The target is a DUF1415 domain-containing protein from a Porticoccaceae bacterium. Its binding site combines largely nonpolar helix and strand surfaces with a more polar, mostly helical stretch toward the C-terminus.

Target sequence: MSCKKSLEVEKQIRDWLYNFVIDLNLCPFARSVISDKSMRIAVYESSDLKKIIDSFLFELNLIQSVDQVEVSTTLMVLPNSLSDFDEYLSFIDLAEELMAEVGLEGIIQLASFHPKYQFEGESADSVSHFTNRSPYPIVHFLREDMVTQAINNFDKPESISAKNIRTLEVMGLDEIRRRMSFKTQDVFN

Starting nanobody sequence: QVKLQESGGGLVQPGGSLRLSCASSVPNFSLYIMGWYRQAPGKQRELVAGITGDGRTNYADSVKGRFTISRDDAKNTVFLQMNSLTTEDTAVYYCNALRLFLFGMSAYWGQGTQVTVSS

The two are predicted to dock like this:
Amino acid sequence: MSCKKSLEVEKQIRDWLYNFVIDLNLCPFARSVISDKSMRIAVYESSDLKKIIDSFLFELNLIQSVDQVEVSTTLMVLPNSLSDFDEYLSFIDLAEELMAEVGLEGIIQLASFHPKYQFEGESADSVSHFTNRSPYPIVHFLREDMVTQAINNFDKPESISAKNIRTLEVMGLDEIRRRMSFKTQDVFN
Amino acid sequence: QVKLQESGGGLVQPGGSLRLSCASSVPNFSLYIMGWYRQAPGKQRELVAGITGDGRTNYADSVKGRFTISRDDAKNTVFLQMNSLTTEDTAVYYCNALRLFLFGMSAYWGQGTQVTVSS
Repeated sequence: MSCKKSLEVEKQIRDWLYNFVIDLNLCPFARSVISDKSMRIAVYESSDLKKIIDSFLFELNLIQSVDQVEVSTTLMVLPNSLSDFDEYLSFIDLAEELMAEVGLEGIIQLASFHPKYQFEGESADSVSHFTNRSPYPIVHFLREDMVTQAINNFDKPESISAKNIRTLEVMGLDEIRRRMSFKTQDVFN
Repeated sequence: QVKLQESGGGLVQPGGSLRLSCASSVPNFSLYIMGWYRQAPGKQRELVAGITGDGRTNYADSVKGRFTISRDDAKNTVFLQMNSLTTEDTAVYYCNALRLFLFGMSAYWGQGTQVTVSS
């Protein structure tokens, strides 16, 4: 069974969250979500796009049908698919269309993480891209009201992006790679 | 393609005023924290003003009391009213759209509009 591989992937994702996202304070909201034990990590090992679409719809229905205390957020992790960033972005566009068709636009949001993530309009070698780089492609399901409430209760949220870029610039690429919790794989290429 | 287009820059005398606008094609504009940054030659880009979706504003100390940021969510547009301008306000001004998530973010930049304050 692939249960052992899925558990290894889940551990890699948790290590990334702790050793990179939280430790560098890249997202000041992350600590409360992770420690709440309501964060769902769902690993899908299929490389079949049709199965991945079915899994996306399952996770979408799950998060909208259960209470925030049971599932506050979901990380849908795709270790064997969508390794090409353009293909991943096409899937995100499809996922957004599907979400709108089922009436969940404005209720559920999708955030993107990918090993090769690149912010549009920034230099390809900018360290800022590591804000959204992950060990595997991820579709992150978020409850809009939860995100909105977190931002509304946060002082000076407009400065978070510049602070993150400064943190990553001071750290430099070698230390960034060391803090990423997974082994040196071609996910960064 | 998401695009941010700044307008309203130009040449102005010290003590004068300008109003910058930024039209945005970001989806769900009300979820974005809109910001104005500026970069003078040889200097790092700095945050000038920011406004959240619920209307909270913040300003750099150097512009407090002189600049006002506002947004019109019906028109997907953010504005910067700049009064009492000095030569130290000369810079390229950039519009920024920032959407924060629990992890990660989305961020977009305009191409910039030149503001020149010259006596």

The binder's CDR3 loop lays L100, F101, L102 and F103 against the nonpolar surfaces, while CDR1, CDR2 and the framework meet the target between E144 and S159. All structures and changes in binding described here come from computation, not measurement. Each round applies one or more swaps to the baseline, the best binder design so far.

Round 1 combines F103S, G104L and M105K. With these swaps included, the binder is predicted to fall far short of the baseline. Binder F103 normally sits among target residues including L17, I34, L75 and F113, and binder M105 lies against target F119. The variant cannot be placed reliably, so the loss of nonpolar packing is only a plausible cause.

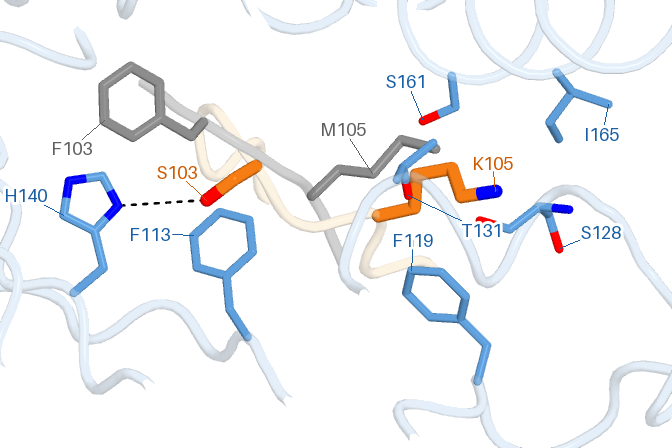
F103S and M105K are shown near target F113, F119 and H140, with old side chains gray, new ones orange and target residues blue. In every panel, a dashed line is a polar contact in that particular model; the description keeps to bonds found in a majority of the models.

Round 2 introduces I33K, R99G and Y108F. This variant is expected to show much weaker binding than the baseline. Beforehand, binder I33 rests on target P157 and E158, binder R99 hydrogen-bonds to target Q109, and binder Y108 only grazes the target. No dependable complex emerges. Glycine cannot replace the arginine side chain and may loosen CDR3, but its share of the loss is unknown.

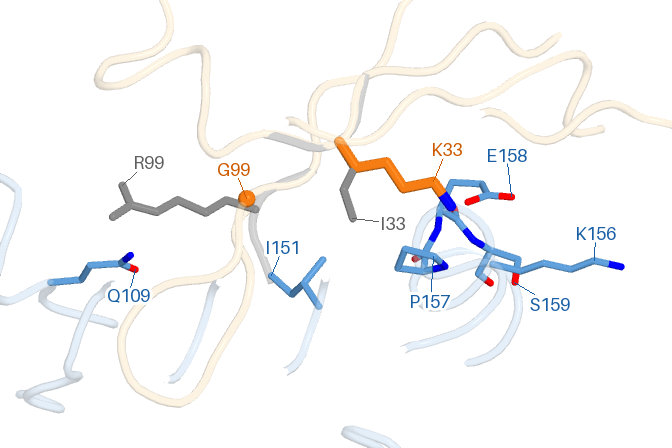
I33K and R99G, overlaid on the earlier pose, appear with target Q109, P157 and E158.

Round 3 makes G50I, R56E and Y108S. Predicted binding after these swaps is far worse than that of the baseline. Binder G50 and Y108 are marginal to the interface, whereas binder R56 hydrogen-bonds to the target backbone at I151 and F154. Glutamate cannot donate such bonds, which may contribute, although the variant's placement is uncertain.

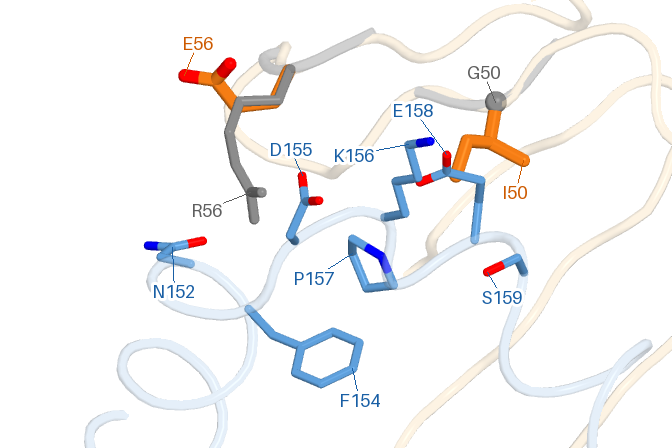
R56E and G50I, overlaid on the earlier pose, appear with target N152, F154 and E158.

Round 4 tests L102I alone. With this swap, the binder is predicted to track the baseline closely. Isoleucine keeps the leucine's contacts with target V33, L142 and V147 and adds M146, while contacts with target S159 and L75 lapse elsewhere. The two isomers appear to serve about equally, and the baseline keeps leucine.

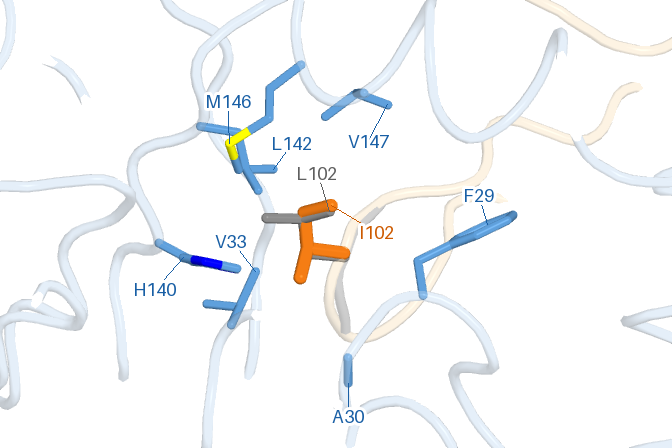
L102I is shown among target V33, L142, M146 and V147.

In round 5, the N28H, D54P and L102V variant is expected to bind more weakly than the baseline. Binder H28 gains a hydrogen bond to target E105, and binder P54, like the aspartate, hardly reaches target N152. The shorter V102 gives up target V147 for A30 and I34, and binder R56 stops resting against target N152. The losses may outweigh the gains, but no swap is isolated.

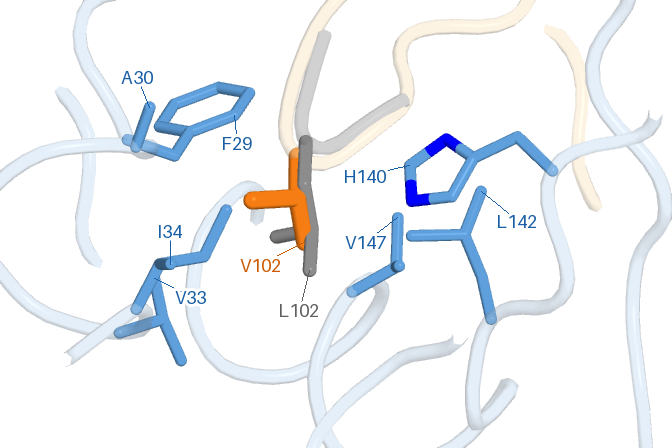
L102V is shown among target A30, V33, I34, L142 and V147.

Round 6 makes the single swap R56F. Computed binding afterward is far worse than that of the baseline, and the variant has no reliable placement. A phenyl ring cannot reproduce arginine's hydrogen bonds to the target backbone. Glutamate in round 3 shares that limitation, suggesting that this position needs a hydrogen-bond donor.

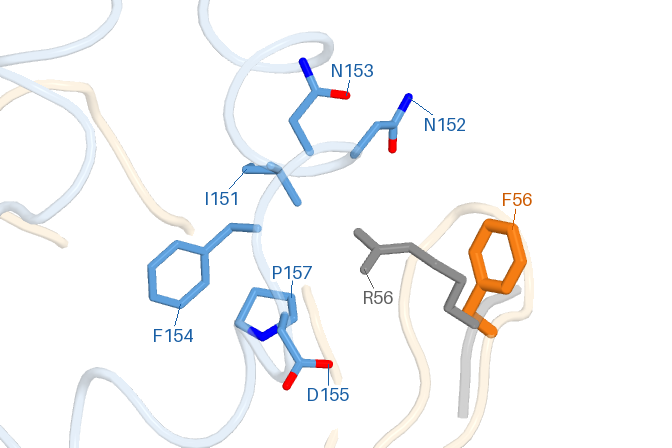
R56F is shown beside target I151, N152 and F154.

Round 7 tests S106P. As long as it is included, the binder is predicted to underperform the baseline by a wide margin. Binder S106 only brushes target F119, and the variant yields no trustworthy complex, so contacts do not explain the drop. Proline restricts the backbone and may distort CDR3.

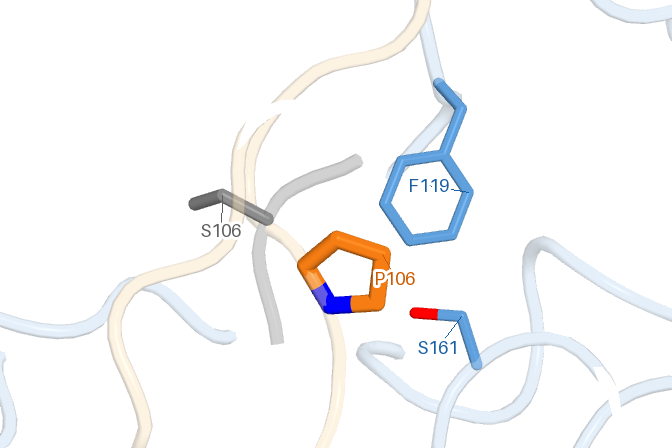
S106P is shown near target F119 and S161.

In round 8, the L102Q, F103L and Y108R variant is expected to show much weaker binding than the baseline. Its contacts cannot be assigned with confidence. Glutamine puts a polar group where leucine meets target V33, L142 and V147, and F103L removes the ring from the neighboring pocket. Either could weaken the nonpolar core, and an effect of Y108R is not excluded.

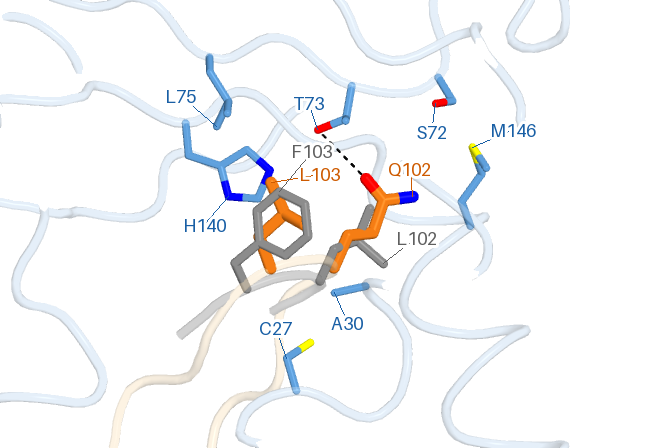
F103L and L102Q are shown with target A30, T73, L75 and H140.

Round 9 tests N28R alone. Predicted binding after this swap is better than that of the baseline. In CDR1, asparagine scarcely reaches target E105, whereas arginine lies against it and forms a salt bridge with target E144. A long, positive side chain appears to suit this acidic patch, even though binder L47 loses contact with target S159. N28R enters the baseline.

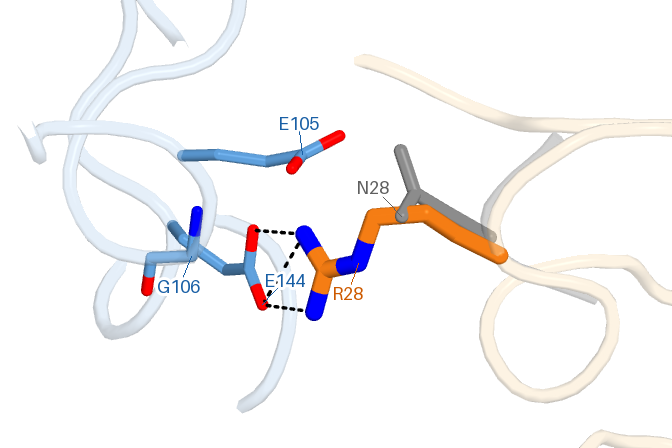
N28R is shown with target E105, G106 and E144.

Round 10 combines T52I, D54N and G104S. With all three included, the binder is predicted to outbind the baseline. Binder N54 now settles against target N152 and binder S104 against target F113, while binder I52 makes less contact with target P157 than threonine does. Elsewhere, binder R56 gains a hydrogen bond to the backbone of target N152, and binder L102 reaches target A30 and T73, although packing against target E105, F119 and E122 is reduced. The credit cannot be divided, and all three swaps carry forward.

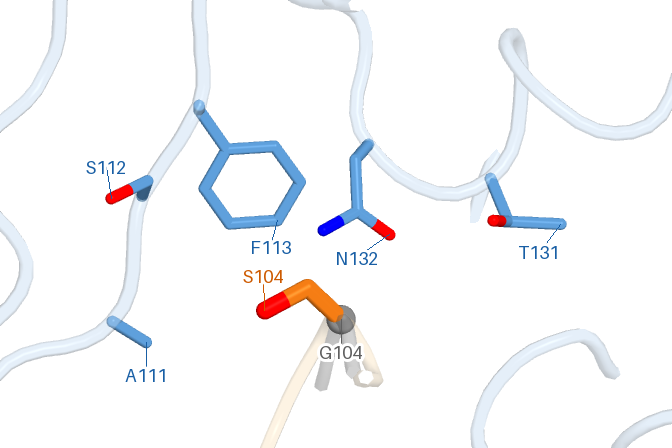
G104S is shown near target F113, T131 and N132.

In round 11, the R28Q, I33L and L100V variant is expected to bind far more weakly than the baseline. Binder Q28 loses the salt bridge to target E144. Binder V100 keeps target F29 but no longer reaches I151, P157 or I160. Binder L33 picks up target I151, apparently too little to offset the lost charge and reach.

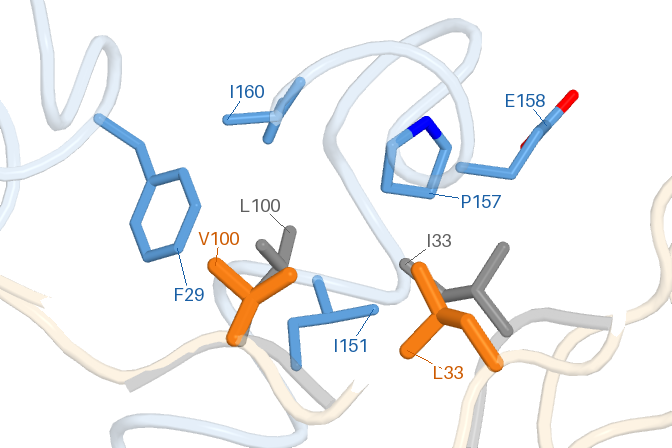
L100V and I33L are shown with target F29, I151, P157 and I160.

Round 12 makes F101L, L102W and A107D. Modelled binding after these swaps is better than that of the baseline. Binder W102 keeps most of leucine's contacts and extends to target H140, V147 and A150, suggesting room for a broad ring. Binder L101 retains target L142 but not A111, and binder D107 stays peripheral. Nearby, binder L100 trades target I151 and P157 for P28, while binder I33 gains target I151. Tryptophan is a plausible contributor but is not tested alone, and all three swaps join the baseline.

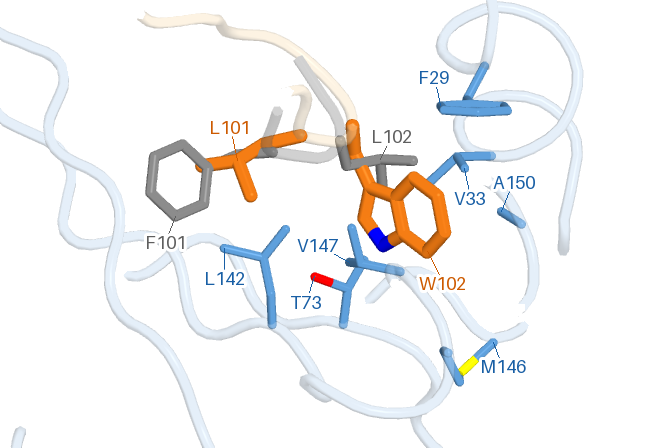
L102W and F101L are shown among target F29, V33, L142, V147 and A150.

Round 13 introduces I33H, L100V and W102E. With these included, the binder is predicted to trail the baseline badly, and its position on the target is unresolved. Glutamate would put a charge in the largely nonpolar pocket that tryptophan fills. The other swaps may add to the cost by disturbing packing near target P157 and F29.

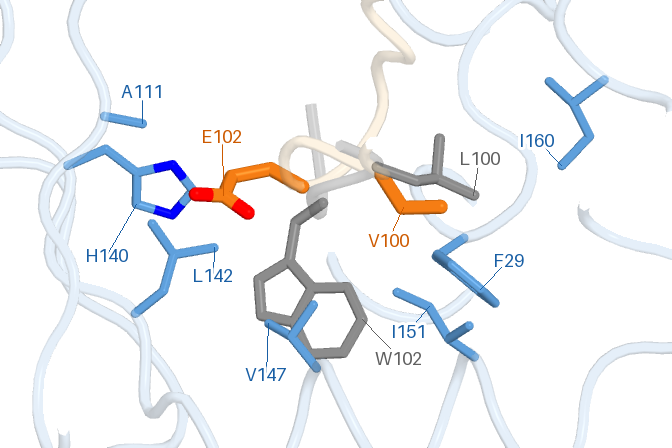
W102E and L100V, overlaid on the earlier pose, appear with target F29, H140, L142 and V147.

In round 14, the I52L, N58L and F103L variant is expected to show far weaker binding than the baseline. Binder L52 gains packing against target P157, but binder L58 loses asparagine's hydrogen bond to target E158. Binder L103 stays in its pocket without reaching target V21, V33 or M39. Both the missing bond and the underfilled pocket are plausible causes.

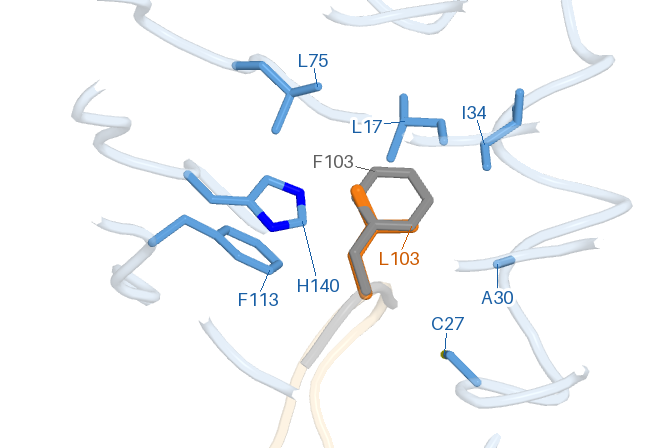
F103L is shown among target L17, I34, L75, F113 and H140.

Round 15 tests L101I alone. Predicted binding after this swap is far worse than that of the baseline. Isoleucine keeps target L142 and adds A111, so its own contacts do not explain the drop. Its neighbors gain some contacts, but binder L100, W102 and F103 lose target P28, T73 and V33, respectively. Unlike phenylalanine and leucine, isoleucine branches next to the backbone, which may shift the loop.

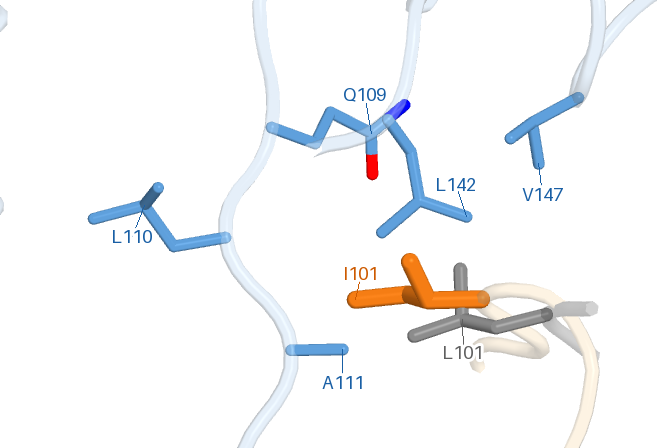
L101I is shown with target Q109, A111, L142 and V147.

The best design is the one from round 12, carrying N28R, T52I, D54N, F101L, L102W, G104S and A107D. It is predicted to bind far better than the starting nanobody, and its interface is modelled with confidence.

Final sequence: QVKLQESGGGLVQPGGSLRLSCASSVPRFSLYIMGWYRQAPGKQRELVAGIIGNGRTNYADSVKGRFTISRDDAKNTVFLQMNSLTTEDTAVYYCNALRLLWFSMSDYWGQGTQVTVSS

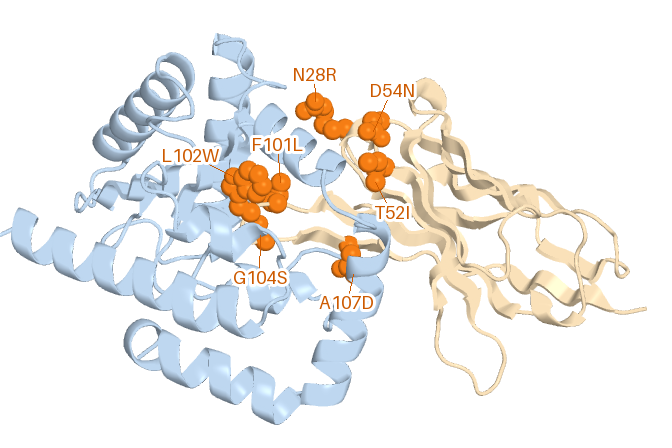
The final complex is shown with the target pale blue, the binder pale orange and side chains that differ from the start as orange spheres.

For this target, the predictions favor a hydrophobic CDR3 core. Binder F103 fills the pocket lined by target L17, I34, L75 and F113, and binder W102 spans target V33, L142 and V147. Leucine suits binder position 100, against target F29, and leucine or phenylalanine suits 101, against target L142. Binder I33, S104 and M105 supply further packing.

Around that core, the predictions favor specific polar partners: binder R28 for target E144, binder N54 and R56 for target N152 and the nearby backbone, binder N58 for target E158, and binder R99 for target Q109. Single swaps argue most directly against losing the hydrogen-bond donor at binder position 56, placing isoleucine at 101 or placing proline at 106. Combined swaps suggest, less conclusively, avoiding smaller side chains at 100 and 103, and glutamine or glutamate at 102.